Designing a nanobody against a DUF995 protein

The target is a DUF995 domain-containing protein from Pseudomonadota.

Target sequence: MNRLTVSGLVLALAAGQVQAGEVLHGDEVISLLVGNTVEATYHNAGESGRHGFFEYYTEDGKILGWETKLEQAGNYTHYVGSWKLDGDKLCASVYGRPYSCSSFEKIKDGEYRRISDNMKFGNVTLHQGKYHPVN

Starting nanobody, numbered sequentially along the chain: QVQLQESGGGLVQAGGSLRLSCAASGRGVLFLAMGWYRQAPGKERELVATITINGVTDYADSVRGRFTIARDNAKNTVYLQMNSLNPEDTAVYYCNAKVFDYRSGQFLEYWGQGTQVTVSS

All structures and binding changes here are computer predictions, not lab measurements.

Is there any predicted binding benefit from Leu32→Ile? In the starting nanobody, our template, this CDR1 leucine rests against the target's Glu59 and Trp83. None: it is a large predicted liability. The variant cannot be placed reliably on the target, so its contacts are unknown. Isoleucine is just as greasy but branches closer to the backbone, which suggests that shape matters here.

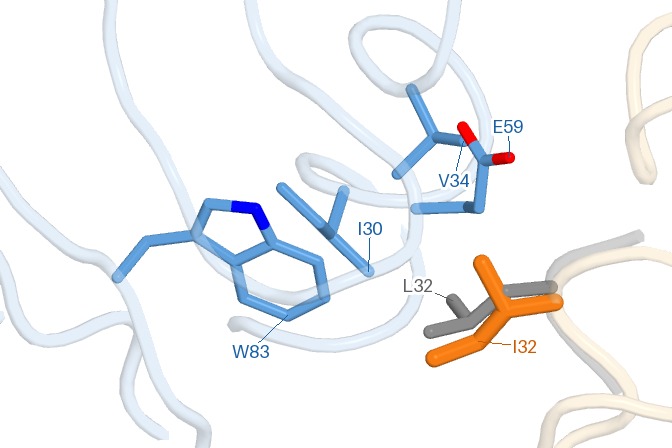
Leu32→Ile near target Val34, Glu59 and Trp83, with the old side chain gray, the new one orange and target residues blue. Throughout, dashed lines are the polar contacts of just the one model drawn; the text follows the consensus of the predictions, so the two can differ.

Is a variant with both Asn54→Leu and Phe107→Val likely to gain or lose affinity? The binder's Asn54, in CDR2, hydrogen-bonds to the backbone of target Ser31, Leu32 and Val34, while its Phe107, in CDR3, lies against target Asp60, Gly61 and Trp83. It is predicted to lose a great deal, and no trustworthy binding mode emerges. Leucine's side chain cannot hydrogen-bond and valine covers less surface than phenylalanine, but the blame cannot be divided between them.

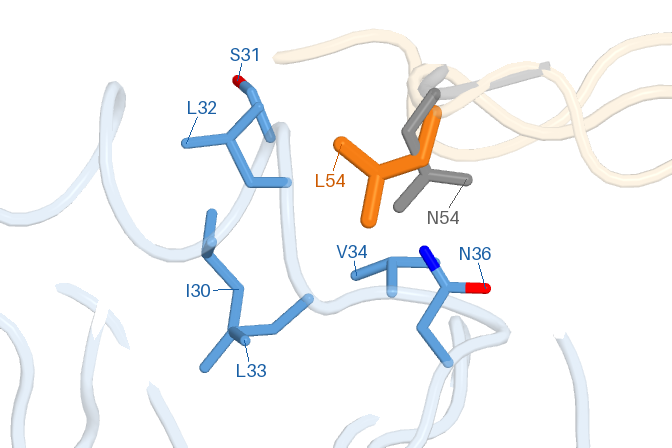
Asn54→Leu, laid onto the template's pose, beside target Ser31, Leu32, Val34 and Asn36.

Does Leu32→Phe rate as positive, negative or null for affinity? It puts a ring where the binder's leucine meets target Glu59 and Trp83. Strongly negative, by prediction. Again the placement is too uncertain to read contacts from. A rigid ring may simply not fit the space that leucine fills.

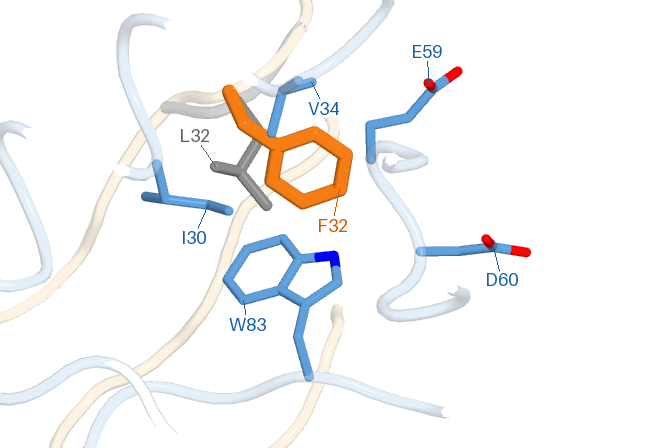
Leu32→Phe, laid onto the template's pose, near target Val34, Glu59 and Trp83.

Would Val56→Asn count as an affinity-maturing mutation? This CDR2 valine only grazes the target's Gly35 and Asn36. Yes, it matures predicted affinity, and the variant becomes the template. The new asparagine hydrogen-bonds to the backbone of target Gly35 and to Asn36 and Gln128. An amide can both donate and accept hydrogen bonds, so it probably suits this polar patch better than a hydrocarbon does.

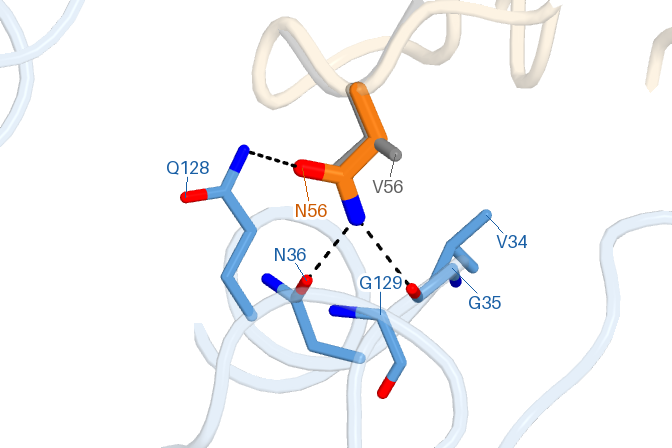
Val56→Asn with target Gly35, Asn36 and Gln128.

True or false: with Phe100→Thr and Tyr102→Arg, the binder no longer binds as well as the template? Both sit in CDR3, Phe100 against target Lys84 and Leu85, and Tyr102 against Leu85. False; it is predicted to bind better, and both mutations enter the template. Thr100 only brushes target Trp83 and Leu85, while Arg102 forms a salt bridge with Asp27 and a backbone-to-backbone hydrogen bond with Gly87. The binder's Phe107 also trades contact with target Glu59 for Lys84. The charge pairing is a plausible help, but this step alone cannot credit either mutation.

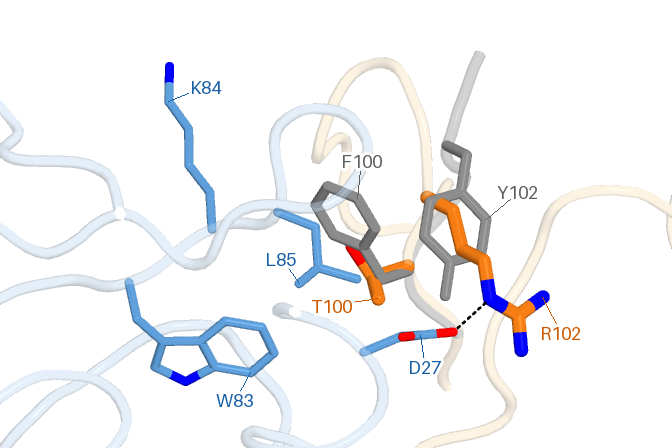
Phe100→Thr and Tyr102→Arg with target Asp27, Trp83, Lys84 and Leu85.

Is it correct to say that Asn54→His outperforms the template? The binder's asparagine bonds to the backbone of target Ser31, Leu32 and Val34, and leans on Leu32 and Asn36. Incorrect; it is predicted to underperform by a wide margin. Histidine still touches target Leu32 and Asn36 and hydrogen-bonds to the latter, but the backbone bonds vanish. Its ring may be too bulky to tuck against the target's main chain.

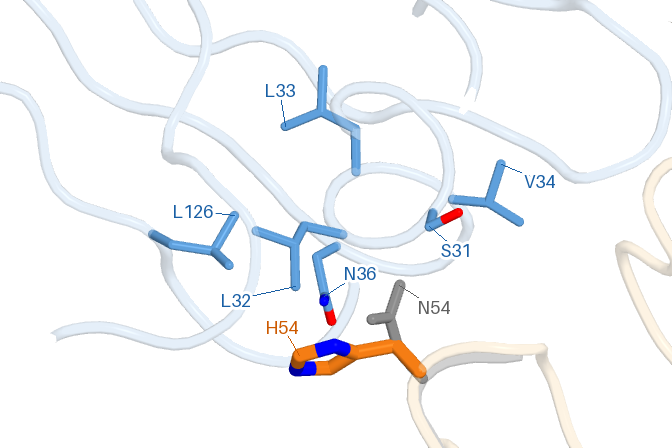
Asn54→His with target Ser31, Leu32, Val34 and Asn36.

Does Phe107→Pro bring any binding benefit? The binder's phenylalanine now spans target Asp60, Gly61, Trp83 and Lys84. None, and the predicted cost is large. Proline makes no lasting contact with the target, and added contact between binder Arg102 and target Asp27 does not compensate. Losing the broad aromatic face is the likely cause, though proline may also distort the loop.

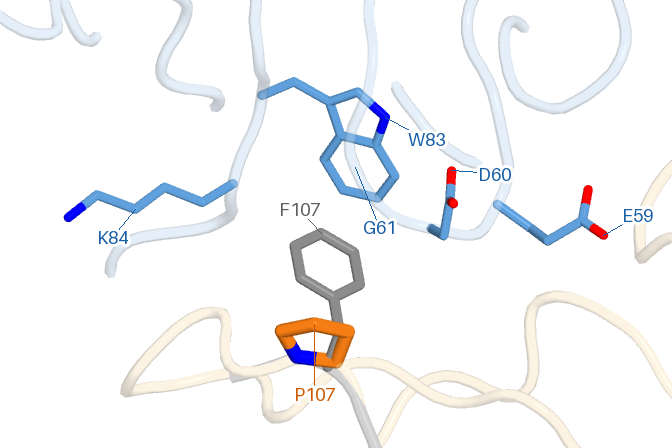
Phe107→Pro with target Asp60, Gly61, Trp83 and Lys84.

Is Asn54→Thr likely to gain or lose affinity? It replaces the same binder asparagine, with its bonds to the backbone of target Ser31, Leu32 and Val34. It is predicted to gain, and Thr54 joins the template. Threonine stays against target Leu32 and Asn36 and keeps only the Val34 backbone bond. A compact side chain able to make that bond seems to be enough, although the contacts do not explain why it beats asparagine.

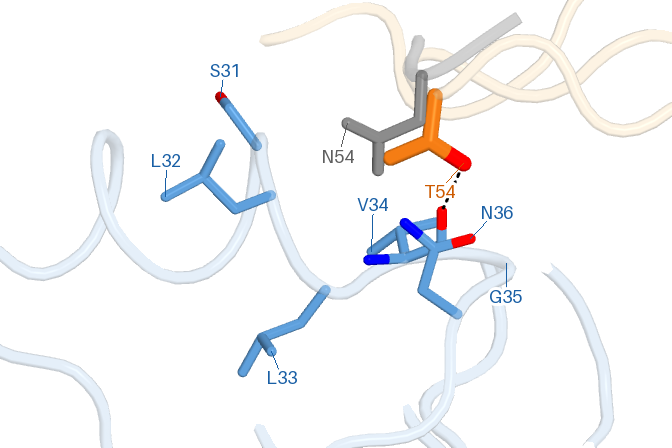
Asn54→Thr with target Leu32, Val34 and Asn36.

Is Arg103→Asn positive, negative or null for affinity? This CDR3 arginine hydrogen-bonds to target Gly87, backbone to backbone. Null, most likely, so the template keeps arginine. Asparagine merely skims target Leu85, Asp86 and Gly87. Apparently neither the charge nor that backbone bond matters much.

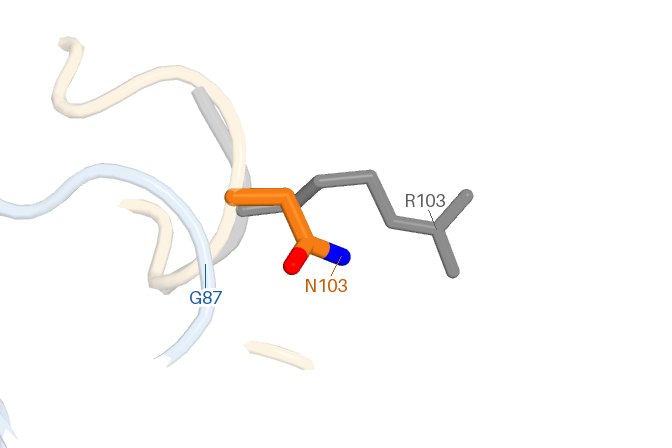
Arg103→Asn beside target Gly87.

Would Thr100→Phe mature affinity? It restores the binder's original residue where threonine lightly touches target Trp83 and Leu85. No, it erodes predicted affinity. The ring settles against target Lys84 and Leu85, and other contacts appear, including a salt bridge from binder Lys98 to target Glu59. However, binder Arg102 and Arg103 lose their backbone bonds to target Gly87, as does binder Gly105 to target Leu85. The larger side chain seems to push CDR3 away from the target's backbone.

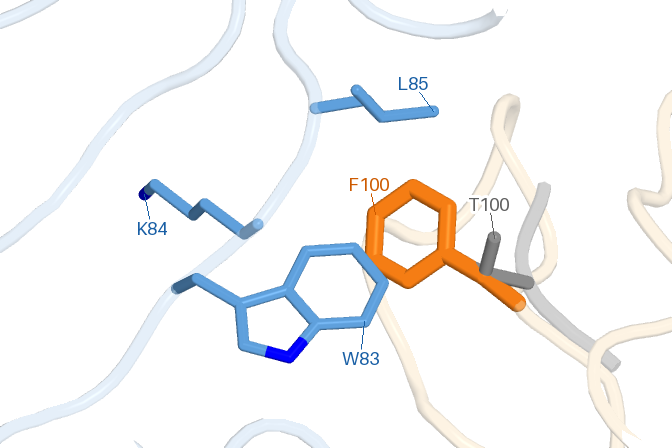
Thr100→Phe with target Trp83, Lys84 and Leu85.

True or false: Phe107→Trp leaves the binder weaker than the template? It enlarges the ring that covers target Asp60, Gly61, Trp83 and Lys84. True, it is expected to bind less well. Tryptophan keeps these partners except Lys84. Meanwhile binder Leu32 parts from target Val34, and binder Arg102 loses its bond to target Gly87. The extra bulk may nudge the surrounding interface out of place.

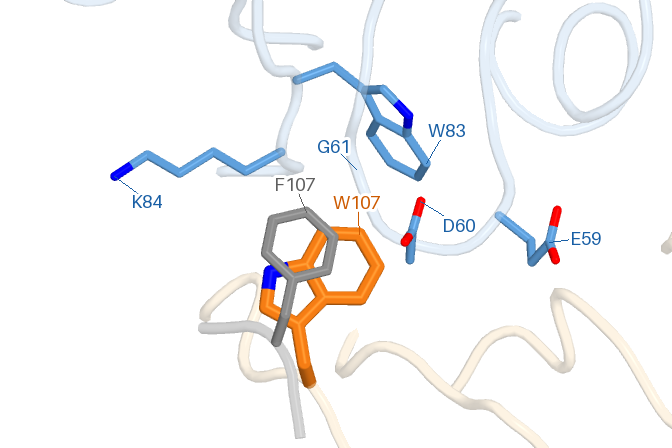
Phe107→Trp with target Asp60, Gly61, Trp83 and Lys84.

Is it correct that Thr100→Leu outperforms the template? The binder's threonine has only slight contact with target Trp83 and Leu85. Incorrect; the prediction puts it far behind. Leucine presses on both, and binder Lys98 and Phe107 gain contacts with target Glu59, yet the same CDR3 backbone bonds break as with phenylalanine. Local packing appears a poor trade for those bonds, though the contacts leave it unclear why leucine fares worse than the larger ring.

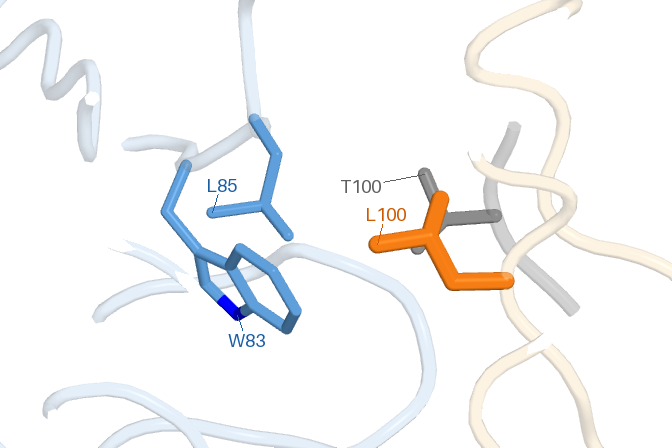
Thr100→Leu with target Trp83 and Leu85.

Is there any benefit from Leu32→His? In the current template, the binder's leucine nestles among target Val34, Glu59 and Trp83. None; it is a severe predicted liability, with no dependable docking arrangement. Together with isoleucine and phenylalanine, this polar ring suggests a site that needs leucine's particular shape.

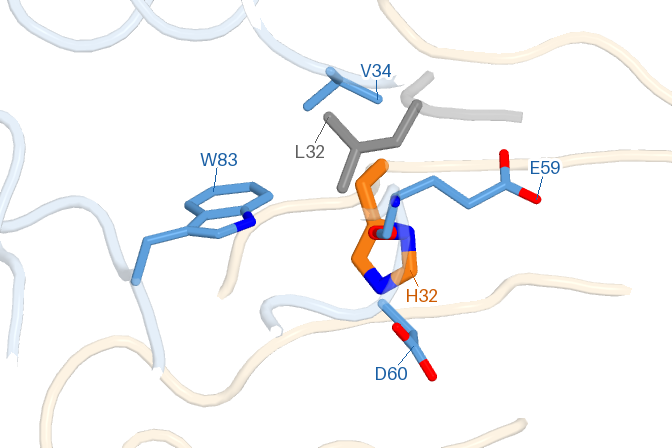
Leu32→His near target Val34, Glu59 and Trp83.

Is Arg102→Tyr likely to gain or lose affinity? The binder's arginine pairs with target Asp27 and bonds through its backbone to Gly87. It is predicted to lose. Tyrosine touches target Asp27 and Leu85 and keeps the Gly87 bond, but cannot form the salt bridge. Binder Arg103 and Gly105 lose their backbone bonds, while binder Lys98 gains a salt bridge to target Glu59. Arginine's charge probably helps anchor the loop. Since undoing either mutation at 100 or 102 hurts, both appear to contribute.

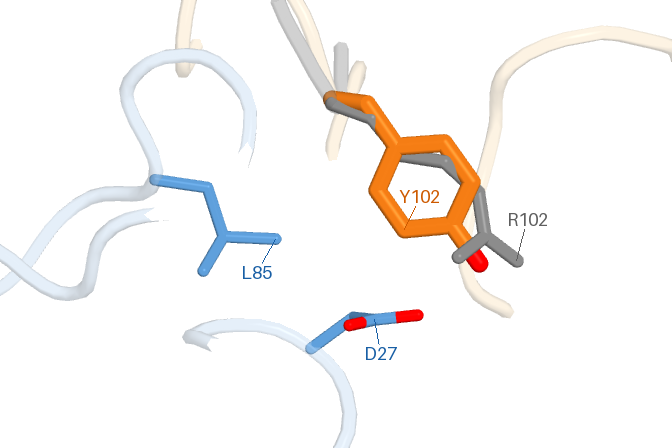
Arg102→Tyr with target Asp27 and Leu85.

How does Thr52→Leu rate for affinity: positive, negative or null? This CDR2 threonine hardly reaches target Val34, Gly35 and Glu59. Positive, most likely, and the mutation is kept. Leucine sits against target Val34 and Glu59, and binder Thr54 also gains contact with Val34. Some contacts go: binder Leu32 with target Val34, Thr54 with target Asn36, and Arg103's bond to target Gly87. The longer hydrophobic side chain probably fills space that threonine left empty.

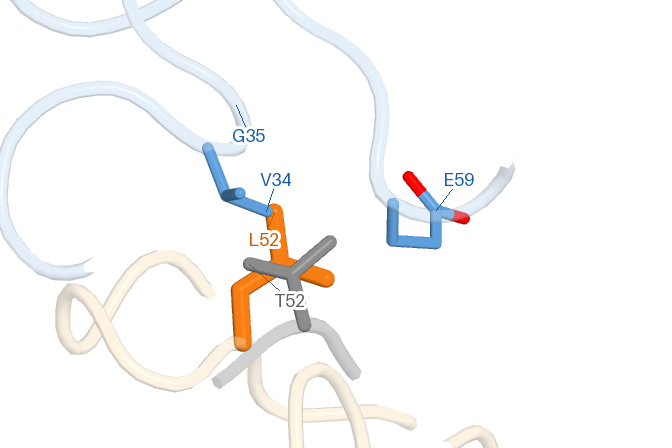
Thr52→Leu with target Val34, Gly35 and Glu59.

The best design overall carries Thr52→Leu, Asn54→Thr, Val56→Asn, Phe100→Thr and Tyr102→Arg. It is predicted to bind far better than the start, with a confidently modelled interface.

Final sequence: QVQLQESGGGLVQAGGSLRLSCAASGRGVLFLAMGWYRQAPGKERELVATILITGNTDYADSVRGRFTIARDNAKNTVYLQMNSLNPEDTAVYYCNAKVTDRRSGQFLEYWGQGTQVTVSS

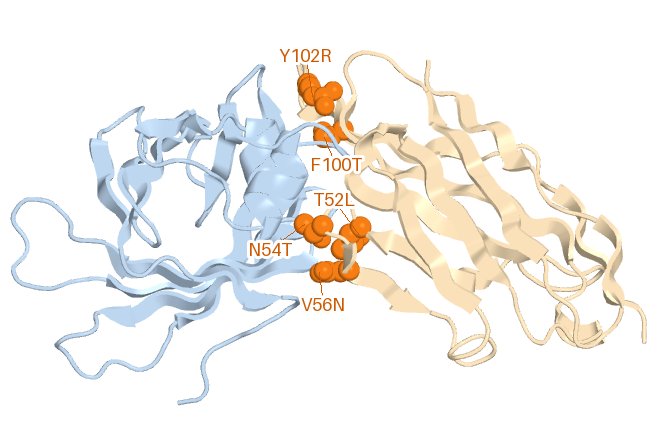
The final complex, with the target pale blue, the binder pale orange and the side chains that differ from the start as orange spheres.

For this target, the predictions favor leucine at binder position 32 and phenylalanine at 107, both against target Trp83 and its neighbors. In CDR2, they favor leucine at 52 against target Val34 and Glu59, a compact hydrogen-bonding residue such as threonine at 54 for the Val34 backbone, and an amide at 56 for Gly35 and Asn36. In CDR3, they favor arginine at 102 for target Asp27 and a small residue at 100, which seems to let the loop bond to the backbone of target Leu85 and Gly87. Position 103 looks more forgiving.

The predictions argue against isoleucine or rings at binder position 32, histidine at 54, bulky hydrophobic residues at 100, removing the charge at 102, and proline or tryptophan at 107. Extra packing seems to pay only where it leaves the CDR3 anchors at 102 and 105 in place.